Client: The target is a bacterial protein listed as the GTP-binding protein Era, possibly just one domain of it, and the binder is a nanobody.

Target sequence: MTDARIPISIWIDAHLRRLNEIGRGYYILNKGAFAAGTVLVKINLLDGFSHILTQIRDMDGNLGWMNATKEERVAESDADAYIRRAVDRDPDIWVIEVEDREGINPFEGKLIL

Starting nanobody: EVQLVESGGGLVQPGRSLTLSCAASGFTVSSYAMGWYRQAPGKQRELVAAIKDDVARFADSVKGRFTISRDNAKNSIYLQMNSLRPEDTALYYCARFVPAGSGDEGVWGQGTQVTVSS

What is the site like?

Consultant: It is a patch of strands and adjoining loops. In the starting design, CDR3 makes backbone hydrogen bonds with target Gln55 and Arg57, framework side chains gather around target Met59, and CDR2 lies against target Met66, Asn67, Lys70 and Leu113. Numbering runs sequentially along each chain, with no antibody scheme, and both partners have an Arg57. All structures and binding outcomes here are computed predictions, not laboratory measurements.

Client: Each step starts from the best design so far, the parent. What does Gly103→Ala do in the binder's CDR3?

Consultant: Computed binding goes up, and this variant becomes the parent. Glycine has no consistent partner, while alanine grazes target Arg5; a salt bridge between binder Arg45 and target Asp60 disappears. Those contacts hardly explain the gain, which may come from making the loop less flexible.

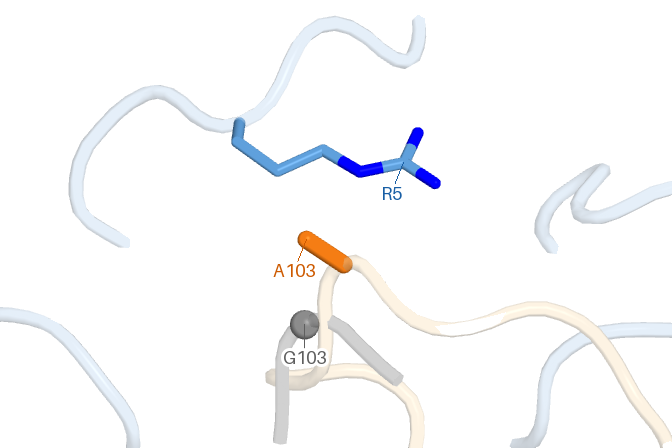
Gly103→Ala beside target Arg5, with the old side chain in gray, the new one in orange and target residues in blue. These views use one predicted model apiece and draw its polar contacts as dashes; the description keeps to bonds found in a majority of the models.

Client: What about Arg57→Tyr in CDR2?

Consultant: It ranks far lower and is dropped. The binder's arginine lies against target Asn67 and Leu113, hydrogen-bonds to the backbone of Lys70 and forms a salt bridge with Glu72. Tyrosine is neutral and much less flexible, but the variant cannot be placed reliably, so its contacts are unknown.

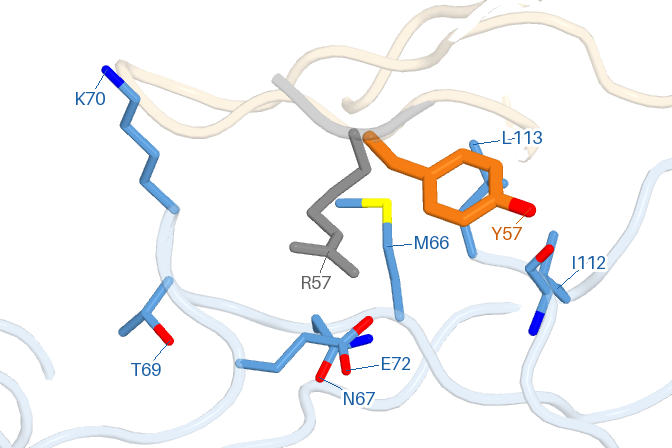
Arg57→Tyr overlaid on the parent's pose, near target Asn67, Lys70, Glu72 and Leu113.

Client: And Pro99→Val in CDR3?

Consultant: Predicted binding is weaker, so proline stays. Proline only brushes target Thr38 and Arg57, whereas valine rests on Gly37 and Thr38, and binder Arg45 regains its salt bridge. The ring's hold on loop shape may matter more than the added contact.

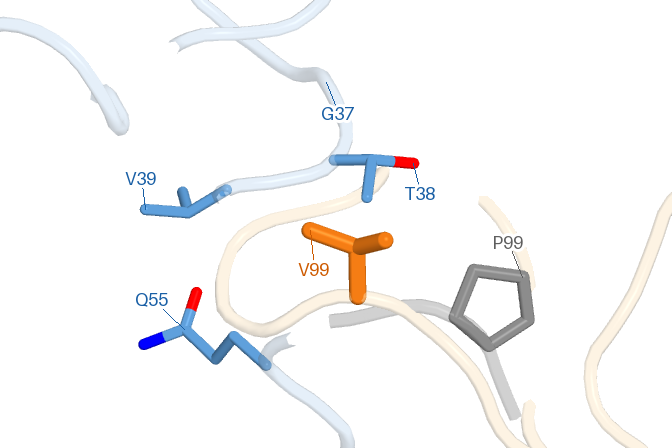
Pro99→Val near target Gly37, Thr38 and Gln55.

Client: How does Ala50→Val in CDR2 fare?

Consultant: It is predicted to be harmless but brings no gain, so the parent stands. Valine turns alanine's glancing contact with target Met66 and Leu113 into real packing. This hydrophobic patch seems to have room for a larger side chain.

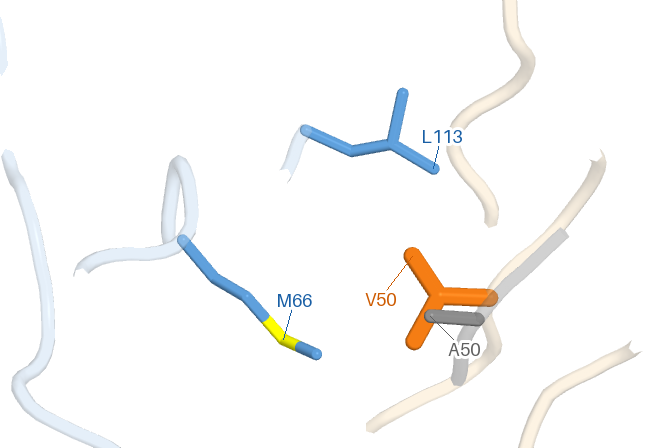
Ala50→Val facing target Met66 and Leu113.

Client: What happens with Arg57→Thr + Phe97→Leu, in CDR2 and CDR3?

Consultant: The pair ranks about level with the parent and is not kept. Threonine retains only target Leu113, losing the salt bridge to Glu72. Leucine covers target Ile56 and Met59 as phenylalanine does, and binder Tyr37 gains a hydrogen bond to the Met59 backbone. The salt bridge is apparently dispensable here, though one change could be offsetting the other.

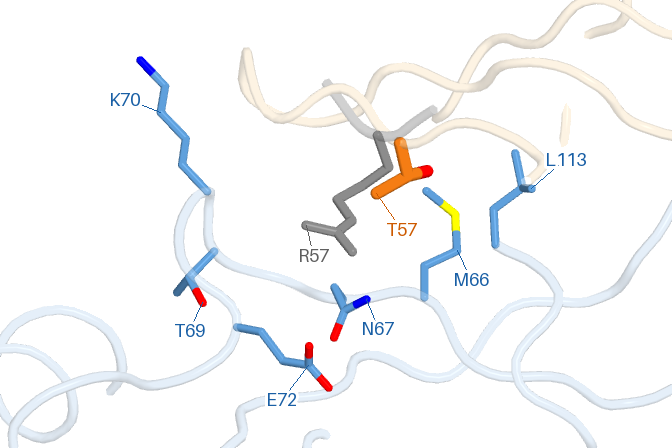
Arg57→Thr near target Asn67, Lys70, Glu72 and Leu113.

Client: Does Asp53→Leu in CDR2 make a difference?

Consultant: Computed binding hardly moves, and aspartate stays. Leucine leans on target Arg89, which aspartate scarcely reaches, and binder Lys52 gains a hydrogen bond to target Thr54. The new packing may just balance the loss of a negative charge near an arginine.

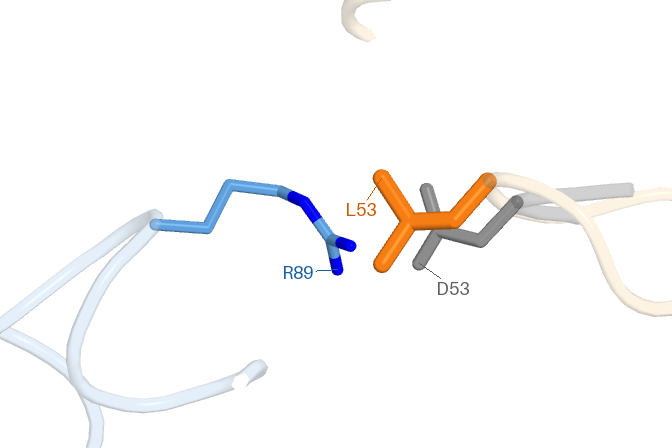
Asp53→Leu beside target Arg89.

Client: What about Ala103→Asp in CDR3?

Consultant: It matches the parent in silico, so alanine remains. Both side chains only skim target Arg5, and no salt bridge forms despite the opposite charges.

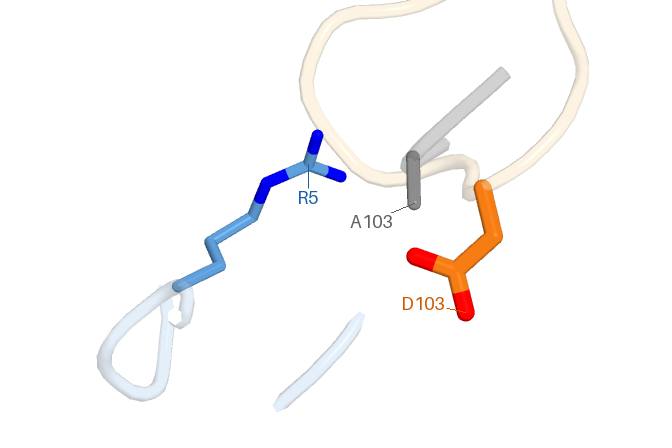
Ala103→Asp beside target Arg5.

Client: And Asp54→Ser in CDR2?

Consultant: This change is predicted to be harmful and is set aside. Neither residue has a lasting contact with the target, although binder Lys52 loses its packing against target Thr54. Aspartate may help arrange the loop, but direct contacts offer no explanation.

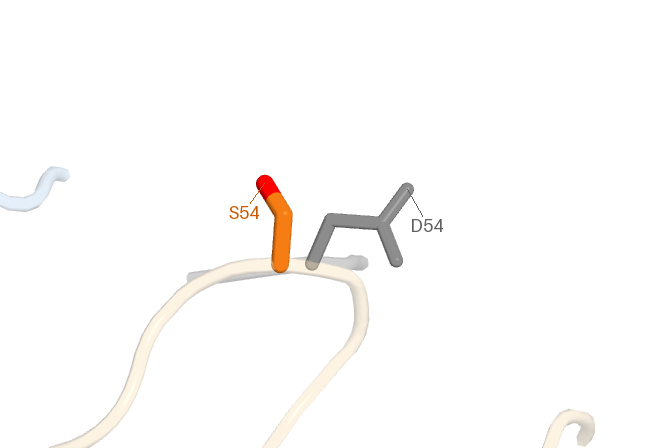
Asp54→Ser, with no target residue near enough to draw.

Client: How about Val55→Thr + Gly101→Tyr, in CDR2 and CDR3?

Consultant: The pair underperforms in silico and is dropped. Valine sits against target Ala68 and Thr69, while the more polar threonine merely grazes Lys70 and Leu113. Tyrosine presses on target Ala36 and Gly37, in an area glycine hardly touches. The whole pose shifts, trading several contacts, including the loss of binder Leu47 against target Leu113. Either change could be responsible.

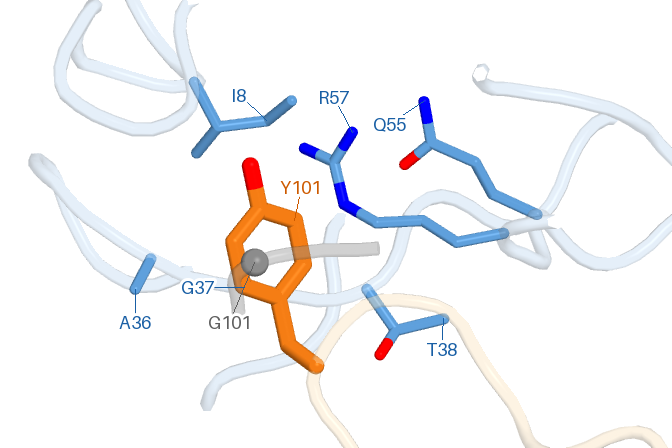
Gly101→Tyr near target Ala36, Gly37 and Thr38.

Client: What does Phe97→Asn do in CDR3?

Consultant: Computed binding goes down sharply, so phenylalanine stays. Its ring covers target Ile56 and Met59, and with asparagine no dependable pose emerges. A small polar amide is probably a poor partner for those greasy side chains.

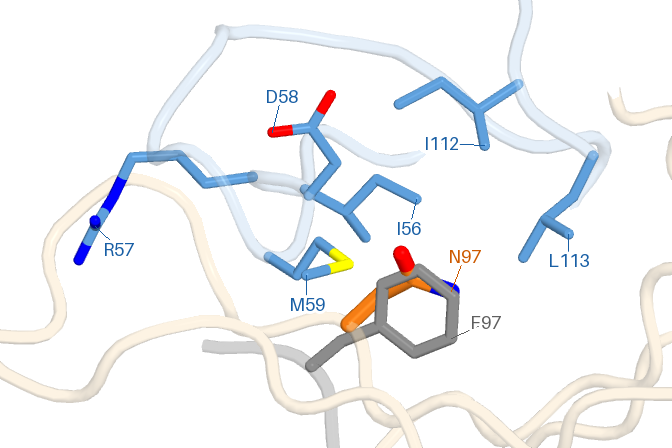
Phe97→Asn with target Ile56, Arg57, Asp58 and Met59.

Client: And Ala50→Ile + Gly106→Ser, in CDR2 and CDR3?

Consultant: Predicted binding is stronger, and both changes enter the parent. Isoleucine settles against target Met66 and Leu113, which alanine hardly reaches. Serine replaces a faint contact with target Met59 by packing and a hydrogen bond to its backbone. Both look chemically suitable, but neither change appears alone, so the credit cannot be divided.

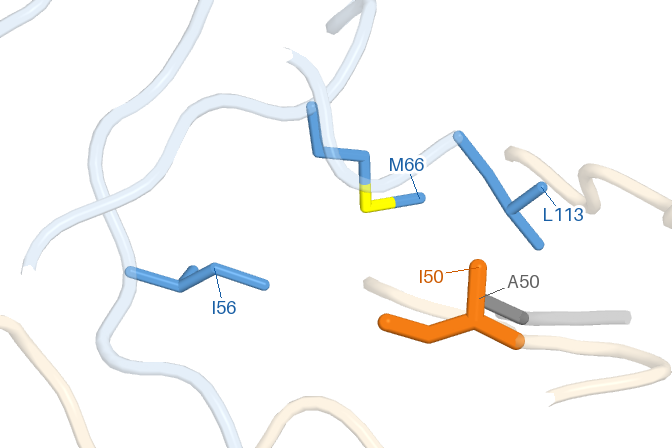
Ala50→Ile among target Ile56, Met66 and Leu113.

Client: What comes of Val98→Pro in CDR3?

Consultant: It outperforms the parent in silico and is carried forward. Valine pairs backbone to backbone with target Arg57. Proline gives up that hydrogen bond but lies along target Arg57, Asp58 and Met59. Meanwhile the backbone of binder Pro99 bonds to target Arg57, and binder Ala100 gains packing with target Thr38 and Ile56. Consecutive prolines may hold the loop in a shape that fits this strand.

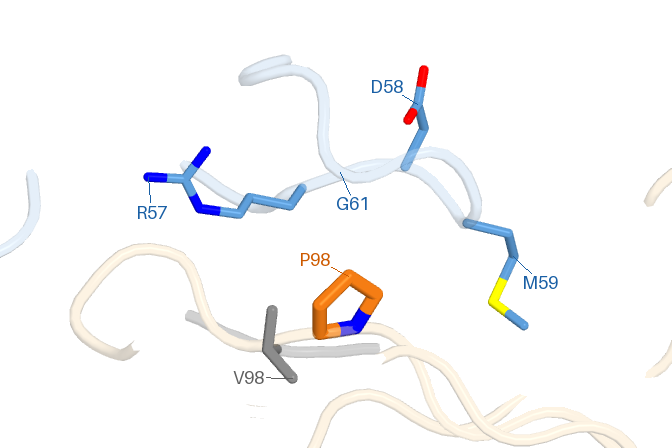
Val98→Pro alongside target Arg57, Asp58 and Met59.

Client: How does Phe58→Arg + Phe97→Ala compare, in CDR2 and CDR3?

Consultant: It ranks lower, leaving the parent in place. Binder position 58 only brushes target Leu113 either way. Alanine loses the ring's packing with target Asp58 and Met59, and binder Pro98 loses the same partners. That points toward the missing bulk at 97, though this step does not isolate it.

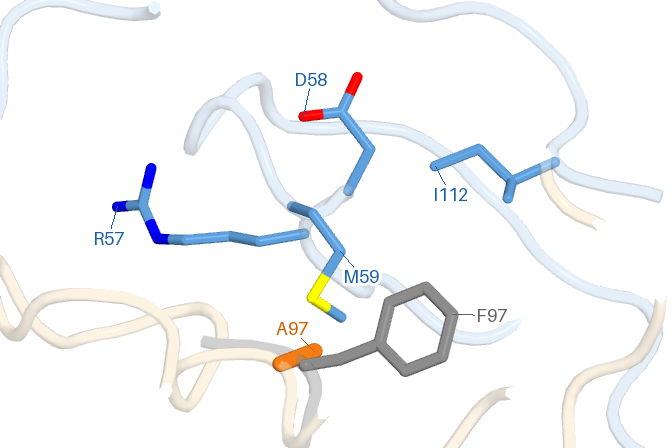
Phe97→Ala near target Arg57, Asp58 and Met59.

Client: What about Arg96→Trp + Pro98→Leu, both in CDR3?

Consultant: Computed binding goes down, and neither is kept. Tryptophan, like arginine, scarcely meets target Met59. Leucine restores the backbone pairing with target Arg57, but proline's broad packing goes, as does the hydrogen bond from binder Pro99. This fits a preference for proline at 98, although tryptophan may share the blame.

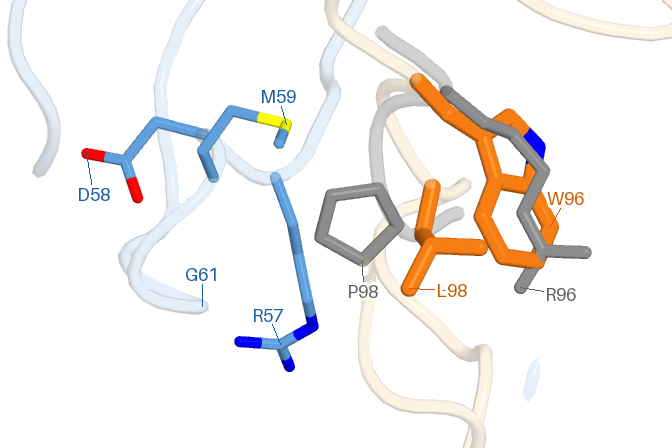
Arg96→Trp + Pro98→Leu near target Arg57, Asp58 and Met59.

Client: And Val55→Trp in CDR2?

Consultant: Predicted binding is much weaker, so valine stays. Tryptophan keeps contact with target Ala68 and hydrogen-bonds to its backbone, but loses Thr69. Binder Arg57 also loses its salt bridge to target Glu72. The large ring probably disturbs how CDR2 sits against this target loop.

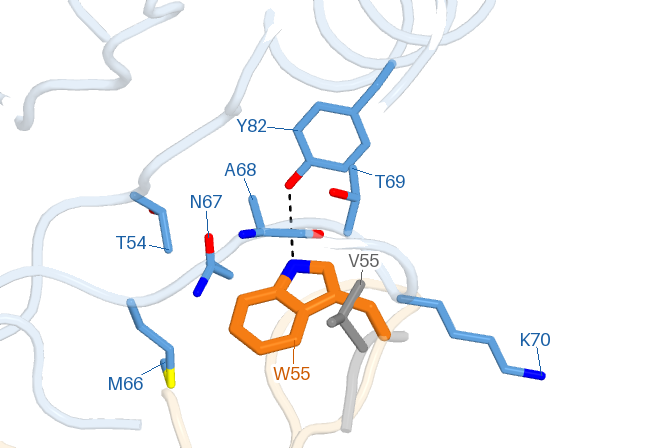
Val55→Trp near target Ala68, Thr69 and Lys70.

Client: What does Arg57→Tyr do on the current parent?

Consultant: It again ranks far lower and is rejected. Tyrosine touches only target Leu113, giving up arginine's packing with Met66 and Asn67 and its bonds to Lys70 and Glu72. Since threonine is tolerated in the earlier pair, lost charge may not be the whole reason; the rigid ring may also fit badly.

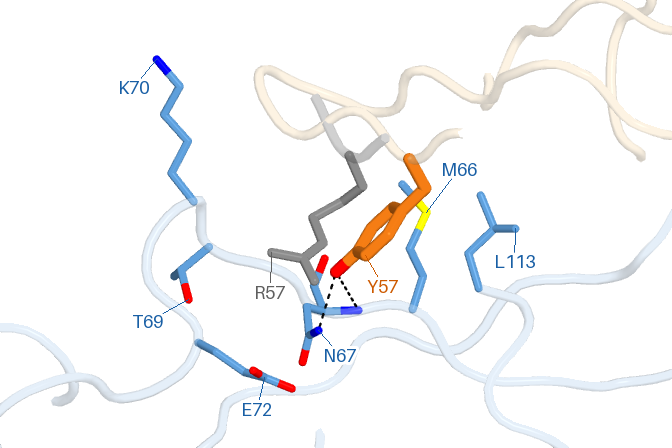
Arg57→Tyr among target Met66, Asn67, Lys70, Glu72 and Leu113.

Client: How about Lys52→Tyr + Ser106→Asn, in CDR2 and CDR3?

Consultant: Together they are predicted to be harmful, and the parent stands. Asparagine preserves serine's contacts with target Met59. Tyrosine keeps lysine's contact with target Met66 but exchanges Ile56 for Thr54. Binder Arg57 comes off Met66, and binder Pro99 loses its hydrogen bond. The contacts cast more suspicion on tyrosine, without settling the matter.

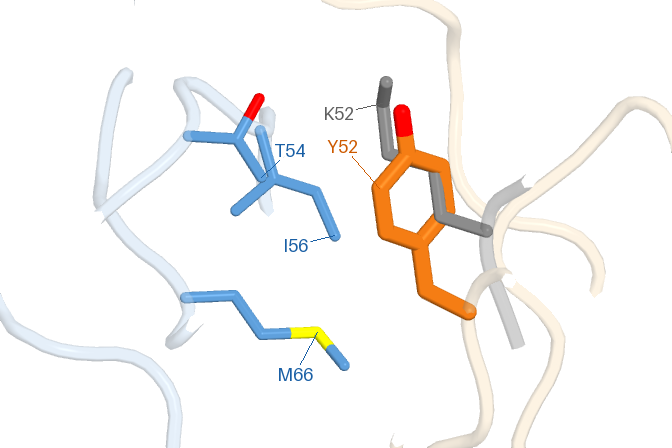
Lys52→Tyr near target Thr54, Ile56 and Met66.

Client: What happens with Phe97→Ile in CDR3?

Consultant: Predicted binding is about the same, and phenylalanine is retained. Packing moves from target Asp58 and Met59 to Ile56 and Arg57. A sizeable hydrophobic side chain seems sufficient here, whether aromatic or not.

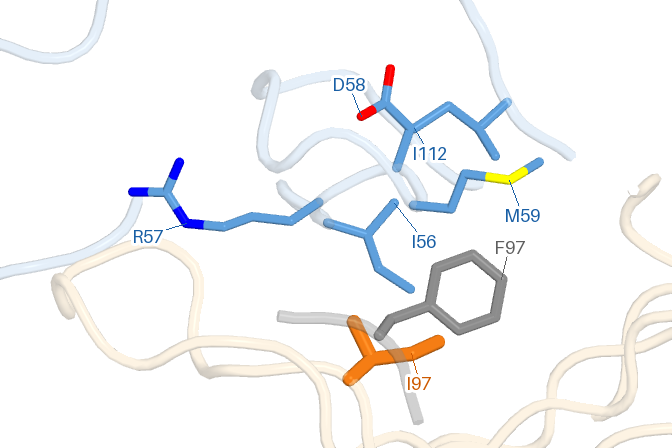
Phe97→Ile beside target Ile56, Arg57, Asp58 and Met59.

Client: And Ala103→Leu in CDR3?

Consultant: It ranks level with the parent and is not adopted. Leucine adds faint contacts with target Met1 and Asp3 to the one with Arg5. Alanine, aspartate and leucine behave alike, suggesting that replacing glycine matters more than the choice of side chain.

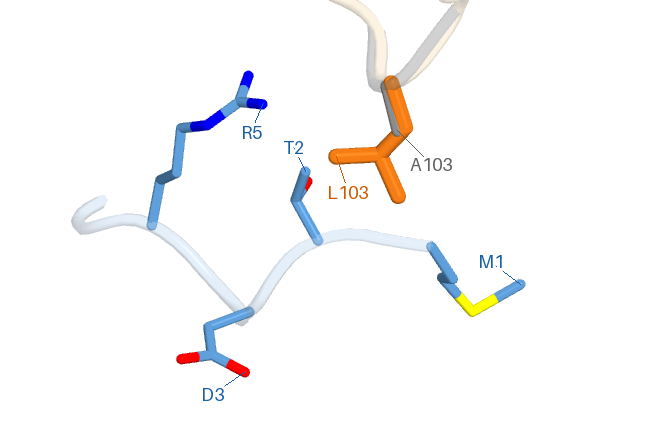
Ala103→Leu near target Met1, Asp3 and Arg5.

Client: Which design ranks highest overall?

Consultant: The one carrying Ala50→Ile + Val98→Pro + Gly103→Ala + Gly106→Ser. Its predicted binding is far stronger than that of the start, with moderate confidence in the modelled interface.

Final sequence: EVQLVESGGGLVQPGRSLTLSCAASGFTVSSYAMGWYRQAPGKQRELVAIIKDDVARFADSVKGRFTISRDNAKNSIYLQMNSLRPEDTALYYCARFPPAGSADESVWGQGTQVTVSS

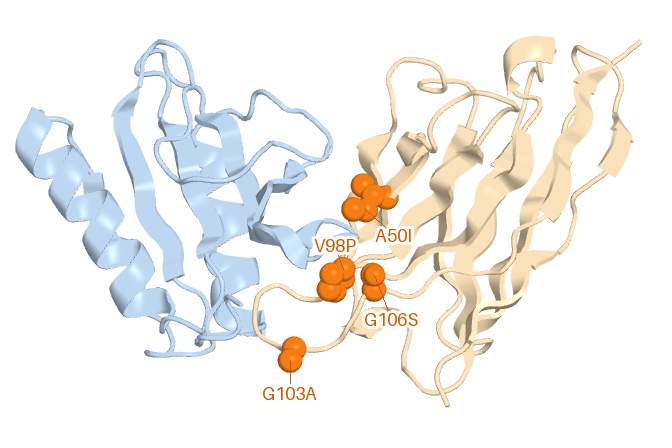
The whole final complex, with the target in pale blue, the binder in pale orange and side chains that differ from the start as orange spheres.

Client: So what does this target want from a binder?

Consultant: The predictions favor enclosing target Met59, using binder Tyr37, Ala95, Phe97, Pro98, Ser106 and Trp108. In CDR3 they favor a large hydrophobic residue at 97, prolines at 98 and 99 to follow the target strand, and something other than glycine at 103. Serine at 106, bonding to the target backbone, is favored jointly with isoleucine at 50, which covers target Met66 and Leu113.

Elsewhere in CDR2, they favor keeping Lys52 and Asp54, a compact valine at 55 against target Ala68 and Thr69, and arginine at 57 reaching target Glu72, although threonine there is tolerated alongside Leu97. They argue most strongly against tryptophan at binder position 55, tyrosine at 57 and asparagine at 97. Extra contact alone, as at 53 or 99, does not raise computed binding.